Computed interface edits in a nanobody against a DUF3658 domain-containing protein from Geobacteraceae

Target, a DUF3658 domain-containing protein: MTKKEEFQSDQPMTPEQRRMVDQLSERDIKEMDQALLSNASSEWCQVARIVTTTMIELDNGRGLPNVYFAERIEHLVREGVLESKEDLTRTRVSEVRFKTK

Starting nanobody (both chains numbered sequentially): QVQLVESGGGLVQAGDSLRLSCAASGRTYRFQSDGWFRQALGKEREFVAVINWKGRLIYYTDSVKGRFTISRDNAKNTVYLQMNSLKPEDTAVYYCARSNEIVIPAELKEGEFDYWGQGTQVTVSS

In silico complex, binder last:
């Protein structure tokens, strides 16, 4: 856990950011999840790299915060789509890959 | 709205190579995936290979790893399956398939694909 802070995922969302997230449709969220998954792989990948690449590709015109994208990654881990390198009981997710079964 | 047409099948000897092509026409989807399945006589259709829209996410069934290569040519809207070191066990009808969405390793089954070609026969004699 000697971690450099790779992005500001620890900060709570502002009320304005929360409102933007609350307005997302199921289609918006699905598109974001697919974009995140398109930047993952079967090899271990840093979450920060996946998030940054995805935000650039989507031209994050809504101004959604990187912490929300990181939360979507954690959701995909909980759903069993991705797996995390870290033990979830010990630290936040820093590296992920596709769960191969 | 999507049509997939396979070609390149035929009768070959064990050890030979074949290249299958899947020409696609119609609508494209941002996160689409293209794959190959095969069905041997009397068996269920099985997954062979898939390539996701960016060409980075490629998966193969274990029995073809190292022998088959999936690729795509976006300019021609065509997906290929290069089949080397063919074995009699590879004899099957090969189907091209497209999913409107990204396909992940846990979802490599026919139910996850939205469009299908008519199939091309590959027969490998010993």
């Amino acid at each position: 856990m000697t971690k450099k802070e790779e992005f500001q995922s620890d900060q709570p969302m502002t009320p304005e950011q929360r409102r933007m997230v609350d307005q997302l449709s199921e289609r918006d969220i699905k598109e974001m999840d697919q974009a995140l998954l398109s930047n993952a792989s079967s090899e271990w990948c840093q979450v920060a790299r996946i998030v940054t690449t995805t935000m650039i590709e989507l031209d994050n015109g809504r101004g959604l915060p990187n912490v929300y994208f990181a939360e979507r990654i954690e959701h995909l881990v909980r759903e069993g789509v991705l797996e995390s390198k870290e033990d979830l009981t010990r630290t936040r997710v820093s590296e992920v890959r596709f769960k191969t079964k | 709205q999507v049509q997939l047409v396979e070609s390149g099948g035929g009768l070959v000897q064990a050890g030979d190579s074949l290249r299958l092509s899947c020409a696609a026409s119609g609508r494209t989807y941002r996160f689409q995936s293209d794959g190959w399945f095969r069905q041997a006589l009397g068996k269920e259709r099985e997954f062979v290979a898939v390539i996701n829209w960016k060409g980075r996410l490629i998966y193969y069934t274990d029995s073809v790893k190292g022998r088959f290569t999936i690729s795509r040519d976006n300019a021609k809207n065509t997906v290929y399956l290069q089949m080397n070191s063919l074995k009699p066990e590879d004899t099957a009808v090969y189907y091209c398939a497209r999913s409107n969405e990204i396909v992940i390793p846990a979802e490599l089954k026919e139910g996850e694909f939205d469009y299908w070609g008519q199939g091309t026969q590959v027969t490998v004699s010993s």

All structures and binding outcomes described here were computed rather than measured.

(1) Glutamine in place of Lys54 (CDR2) and tryptophan in place of Pro105 (CDR3) were predicted to weaken binding relative to the parent sequence, initially the starting nanobody. Lys54 had formed a hydrogen bond with target Asn39 and a salt bridge with target Glu57, and the uncharged glutamine kept neither. Pro105 had rested against target Phe98, whereas tryptophan lay against target Lys101. Either change could have been responsible, and the parent was kept.

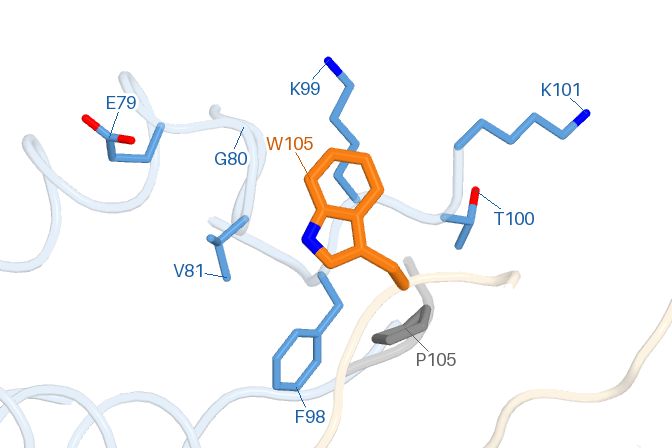
Tryptophan in place of Pro105 near target Phe98 and Lys101, with the old side chain gray, the new one orange and target residues blue. Throughout, dashed lines are the polar contacts of just the one model drawn; the text goes by what most predictions agree on, which may be fewer bonds.

(2) With phenylalanine in place of Lys54 and tyrosine in place of Arg56, the mutant was a much weaker predicted binder and was dropped. It could not be placed reliably on the target. Arg56 had only grazed target Ser38 and Asn39, but phenylalanine could not reproduce the polar bonds of Lys54, a plausible cause.

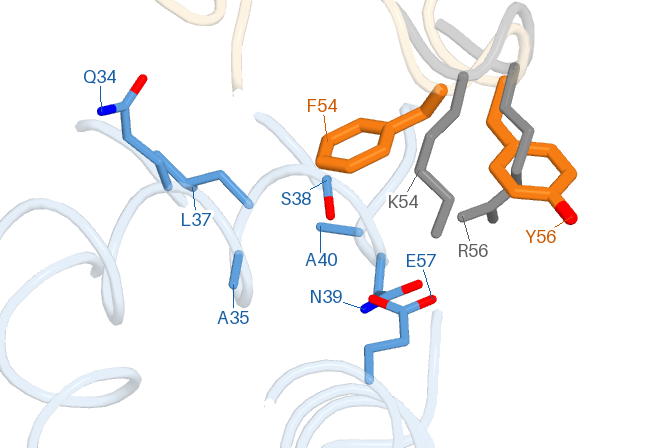
Phenylalanine in place of Lys54 and tyrosine in place of Arg56, overlaid on the earlier pose near target Ser38, Asn39 and Glu57.

(3) Isoleucine in place of Ala106 (CDR3) was computed to be beneficial, and this mutant became the parent sequence. Alanine had scarcely reached target Lys99, while isoleucine packed against target Thr100. The larger hydrophobic side chain probably covered surface that a methyl group could not. Binder Phe31 and Lys54 also gained contact with target Ser38, although Trp53 lost it.

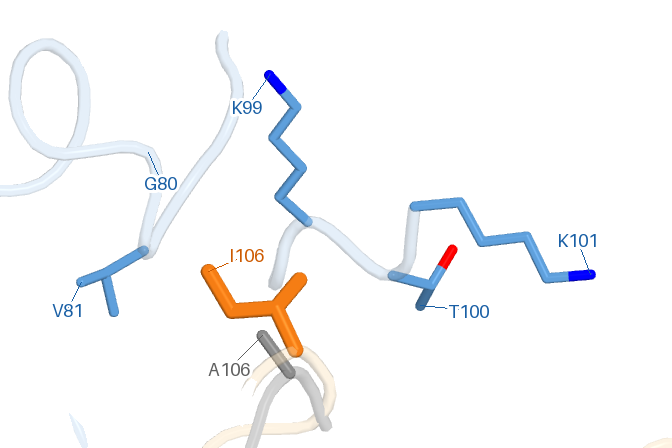
Isoleucine in place of Ala106, with target Gly80, Val81, Lys99 and Thr100.

(4) The mutant with glycine in place of Phe31 (CDR1) and glutamine in place of Arg56 was classed as strongly affinity-reducing in the prediction and discarded. No dependable binding arrangement emerged. Phe31 had covered Gln34, Ala35 and Ser38 on a target helix, and Arg56 had hydrogen-bonded to the backbone of target Asn39. Removing the aromatic ring may have left that helix uncovered, but the edits were not separated.

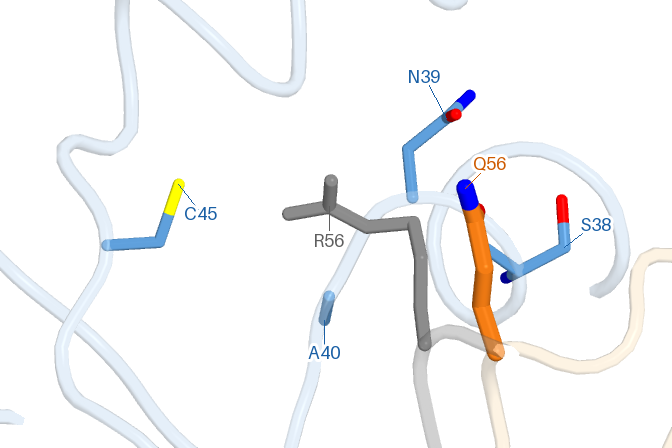
Glutamine in place of Arg56, with target Ser38, Asn39 and Ala40.

(5) Relative to the parent sequence, arginine in place of Pro105 was predicted to bind far worse and was not retained. The model found no convincing complex. Proline had packed against target Phe98 and Thr100, and its compact, rigid ring probably suited both that surface and the shape of CDR3 better than a long, charged chain.

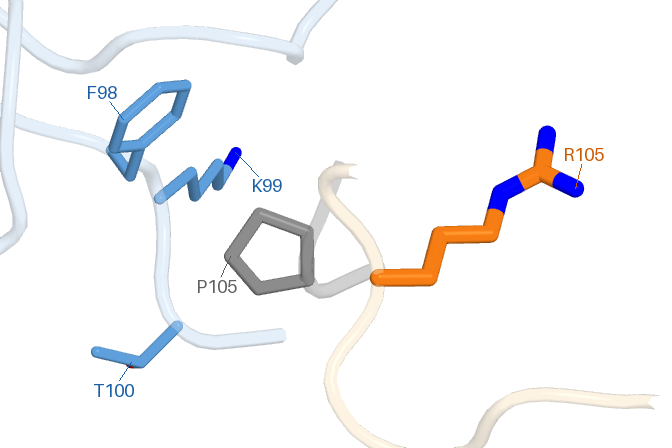
Arginine in place of Pro105, with target Phe98, Lys99 and Thr100.

(6) Lysine in place of Arg56, phenylalanine in place of Leu57 and leucine in place of Ile102 gave a weaker predicted binder, which was set aside. Lysine lost the hydrogen bond to target Asn39, while phenylalanine still met target Phe98. Leu102 kept the backbone hydrogen bond to target Gln34 but no longer packed against that residue. Even these conservative edits apparently loosened the fit.

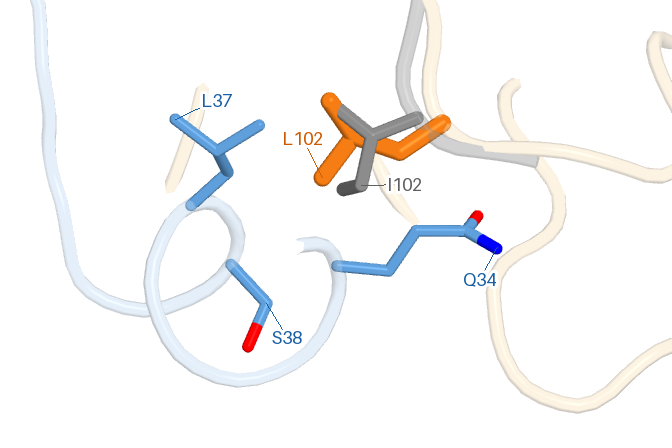
Leucine in place of Ile102, with target Gln34, Leu37 and Ser38.

(7) Glycine in place of Arg56, with valine in place of Leu108, was judged beneficial by computation, and both edits were carried forward. Arginine's bond to target Asn39 gave way to hydrogen bonds from the Gly56 backbone to target Ser41 and Ser42, and the backbone of binder Ile58 also bonded to Ser42. Removing the side chain probably let CDR2 approach this target loop. Neither residue at binder position 108 made lasting contact.

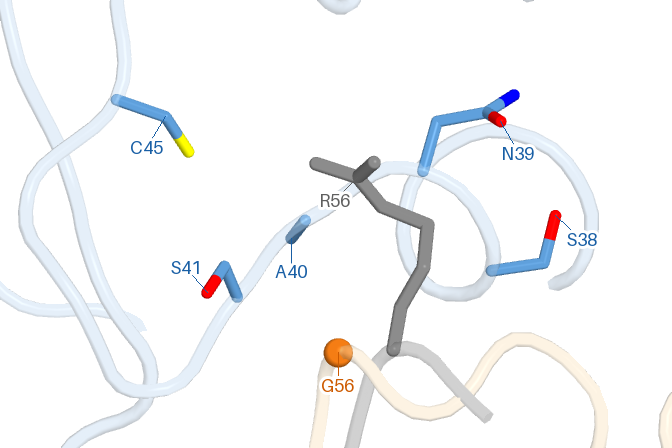
Glycine in place of Arg56, with target Ser38, Asn39, Ala40 and Ser41.

(8) Aspartate in place of Gly56, threonine in place of Ile102 and leucine in place of Ile106 sharply reduced predicted affinity and were rejected. The binding mode was unresolved. Aspartate may have obstructed the approach to target Ser41 and Ser42, and threonine brought a hydroxyl to a position that had packed against target Leu37. Ile106 had made only glancing contacts in this parent.

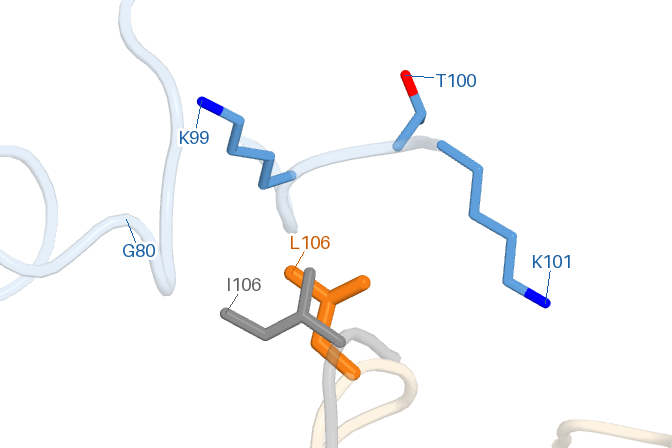
Leucine in place of Ile106, with target Gly80, Lys99 and Thr100.

(9) With arginine in place of Glu101 and valine in place of Ile102, both in CDR3, modelled binding was far worse than for the parent sequence, which was kept. Glu101 had formed a salt bridge with target Lys30, and arginine replaced this attraction with a like charge. Valine preserved the contacts of isoleucine and added target Phe98, so the charge reversal was the likelier cause.

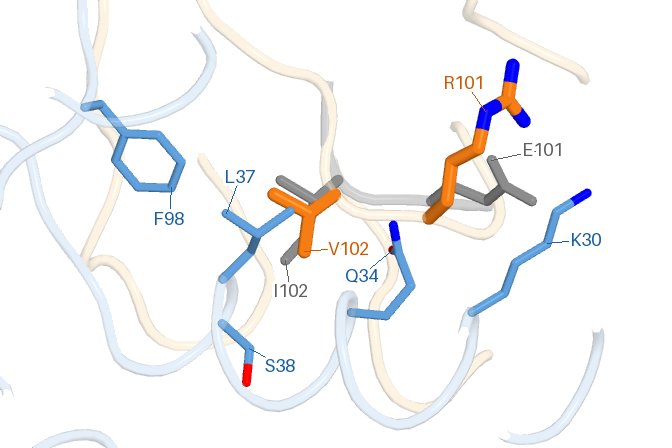
Arginine in place of Glu101 and valine in place of Ile102, with target Lys30, Gln34, Leu37 and Phe98.

(10) The mutant carrying isoleucine in place of Arg30 (CDR1) and arginine in place of Glu101 was a far weaker binder in the model and was discarded. The salt bridge to target Lys30 again disappeared. Binder Arg30 had been only loosely engaged in this parent, further suggesting that the acidic side chain mattered.

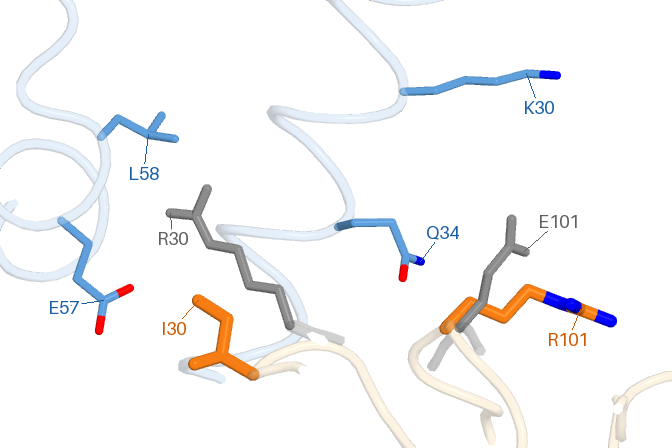
Isoleucine in place of Arg30 and arginine in place of Glu101, with target Lys30, Gln34 and Glu57.

(11) For serine in place of Tyr29 (CDR1) and arginine in place of Gly56, the computed verdict was strongly detrimental, and the parent stood. Binder position 29 made no persistent contact in either form. The restored arginine bonded to target Asn39, but the backbone bonds to target Ser41 and Ser42 were lost, suggesting that they were worth more.

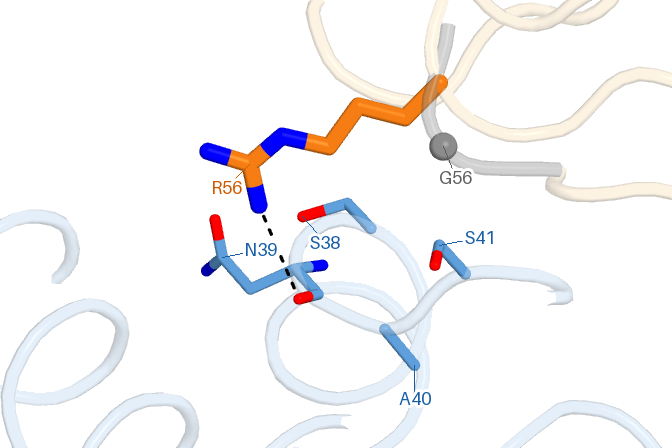
Arginine in place of Gly56, with target Ser38, Asn39 and Ser41.

(12) Serine in place of Tyr29, valine in place of Ile102 and arginine in place of Glu107 were together classed as affinity-enhancing in the prediction, giving a new parent sequence. Val102 kept its contacts with the target helix and added target Phe98, which binder Ile104 left. Arg107 only brushed target Glu79 and Val81, although its charge may have complemented the glutamate. Ser29 stayed off the interface, and no single edit could be credited.

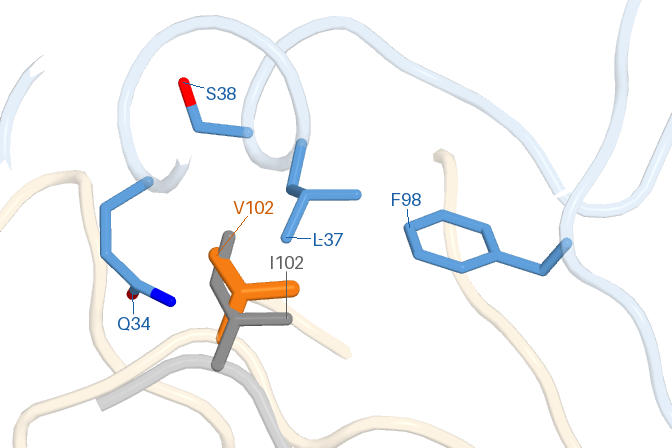
Valine in place of Ile102, with target Gln34, Leu37, Ser38 and Phe98.

(13) Relative to the parent sequence, serine in place of Gly56 was expected to bind worse and was not adopted. Serine bonded to the backbone of target Ser38, but the bonds from binder positions 56 and 58 to target Ser41 and Ser42 vanished. This isolated edit suggested that even a small side chain disrupted the backbone pairing.

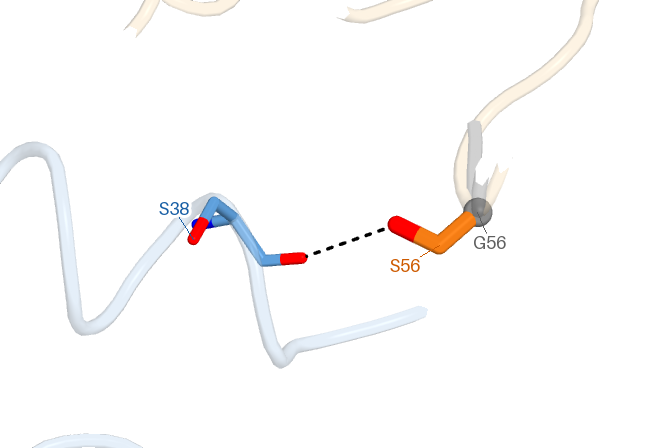
Serine in place of Gly56 beside target Ser38, with the earlier binder overlaid on the new pose.

(14) Glycine in place of Arg30, arginine in place of Lys54 and phenylalanine in place of Gly56 produced a much weaker predicted binder, which was dropped. Binder Arg30 and Lys54 had both formed salt bridges with target Glu57. Arg54 maintained its bridge but lacked the hydrogen bond to target Asn39, and Gly30 made no stable contact. Phe56 lay against target Asn39 and Ser41, apparently a poor exchange for the backbone bonds.

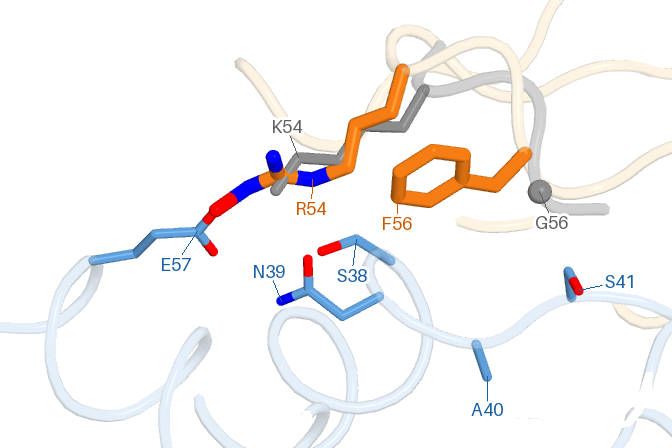
Arginine in place of Lys54 and phenylalanine in place of Gly56, with target Asn39, Ser41 and Glu57.

(15) Phenylalanine in place of Leu57, with lysine in place of Arg107, was computed to be highly detrimental and was rejected. Phe57 still packed against target Phe98, but binder Val102 lost that contact and Gly56 lost its bond to target Ser41. The larger ring may have displaced its neighbours. Lysine gave up only the faint contacts of Arg107.

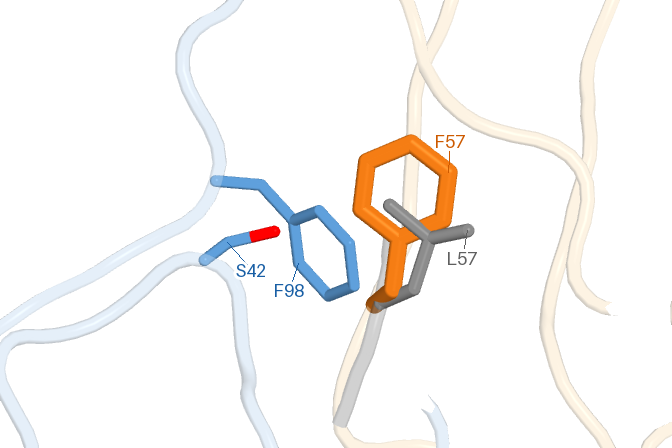
Phenylalanine in place of Leu57, with target Ser42 and Phe98.

(16) The mutant with leucine in place of Gln32 (CDR1) and proline in place of Ile104 (CDR3) enhanced predicted affinity and became the parent sequence. Ile104 had packed against target Val81, whereas proline met both Val81 and Phe98, and binder Ile106 also reached Val81. Adjacent prolines may have stiffened CDR3 against this hydrophobic patch. Leu32, like glutamine, made no lasting contact, though an indirect contribution was not excluded.

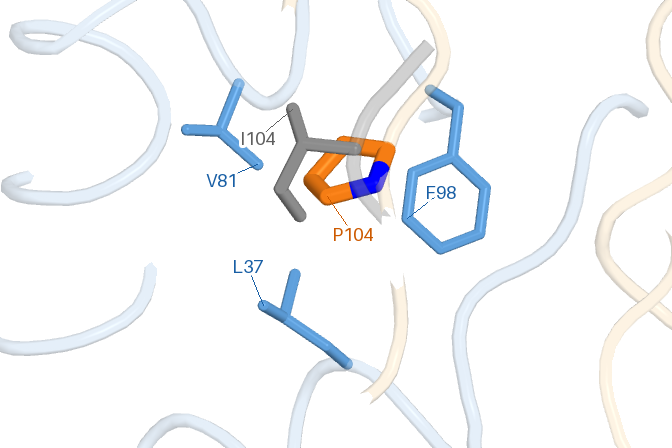
Proline in place of Ile104, with target Leu37, Val81 and Phe98.

(17) With threonine in place of Arg30, asparagine in place of Lys54 and tyrosine in place of Val102, the mutant was predicted to bind far worse than the parent sequence and was discarded. It gave no trustworthy pose. Both positive partners of target Glu57 had been removed, and tyrosine may have been too large for the space between target Leu37, Ser38 and Phe98.

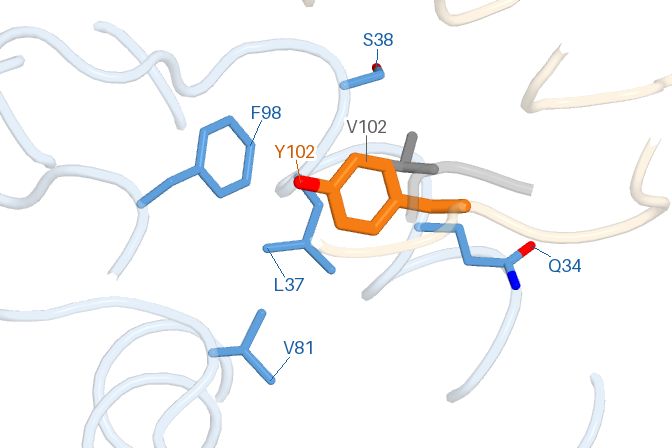
Tyrosine in place of Val102, with target Gln34, Leu37, Ser38 and Phe98.

(18) Leucine in place of Asn52 (CDR2) and glutamine in place of Pro105 yielded a far weaker modelled binder and were not kept. Leu52 gained packing against target Phe98, but Gln105 lost it and only skimmed target Thr100 and Lys101. Binder Ile58 and Tyr59 also lost contacts with target Ser42 and Thr100, respectively. The result again pointed to a preference for proline.

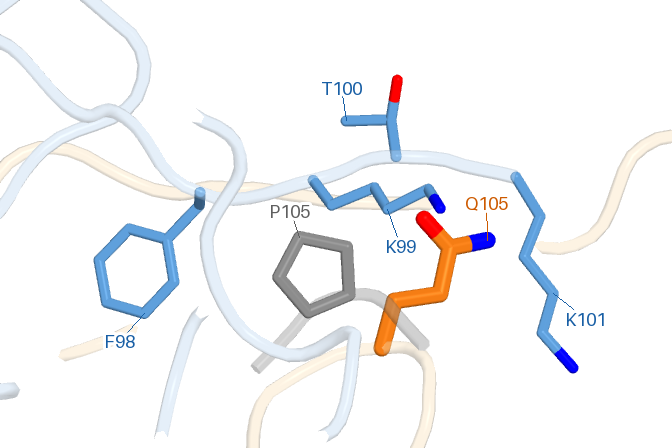
Glutamine in place of Pro105, with target Phe98, Thr100 and Lys101.

(19) Valine in place of Arg30, with tyrosine in place of Leu57, was strongly detrimental in the prediction, leaving the parent unchanged. Valine could not maintain the salt bridge to target Glu57. Tyrosine packed against target Phe98 as leucine had, so the lost charge was the more visible explanation, although aromatic bulk may have contributed.

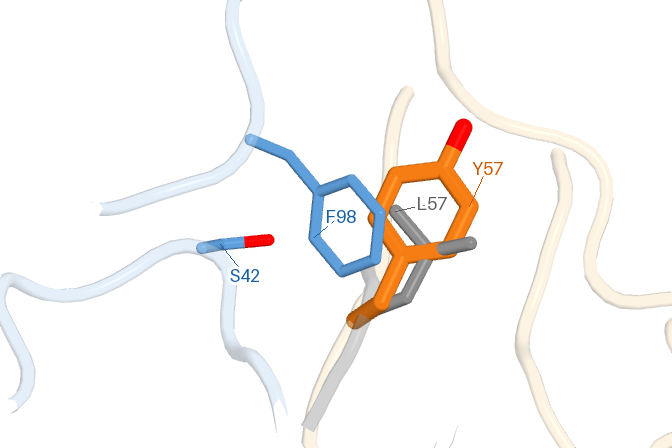
Tyrosine in place of Leu57, with target Ser42 and Phe98.

The best design was mutant 16, which was predicted to bind far better than the starting nanobody, with a confidently modelled interface. It had accumulated Ser29, Leu32, Gly56, Val102, Pro104, Ile106, Arg107 and Val108.

Final sequence: QVQLVESGGGLVQAGDSLRLSCAASGRTSRFLSDGWFRQALGKEREFVAVINWKGGLIYYTDSVKGRFTISRDNAKNTVYLQMNSLKPEDTAVYYCARSNEVVPPIRVKEGEFDYWGQGTQVTVSS

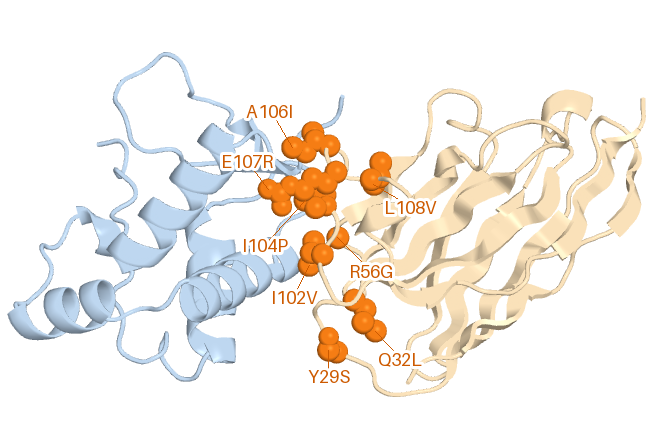
The final complex, with the target pale blue, the binder pale orange and side chains that differ from the start as orange spheres.

The predictions favored compact, nonpolar side chains around target Leu37, Val81, Phe98 and Thr100, supplied by binder Leu57, Val102, Pro104, Pro105 and Ile106. Binder Phe31 covered the target helix from Gln34 to Ser38, and Tyr59 rested on target Thr100. Glycine was preferred at binder position 56, apparently letting the CDR2 backbone bond to target Ser41 and Ser42. Complementary charges completed the interface, with binder Arg30 and Lys54 paired with target Glu57, and binder Glu101 with target Lys30.

The predictions disfavored replacing binder Gly56 or Pro105, each supported by a single-edit mutant. On the less direct evidence of combined edits, they also disfavored aromatic rings at binder positions 57 and 102, loss of the Phe31 ring, removal of the positive charges at positions 30 and 54, and reversal of the charge at position 101.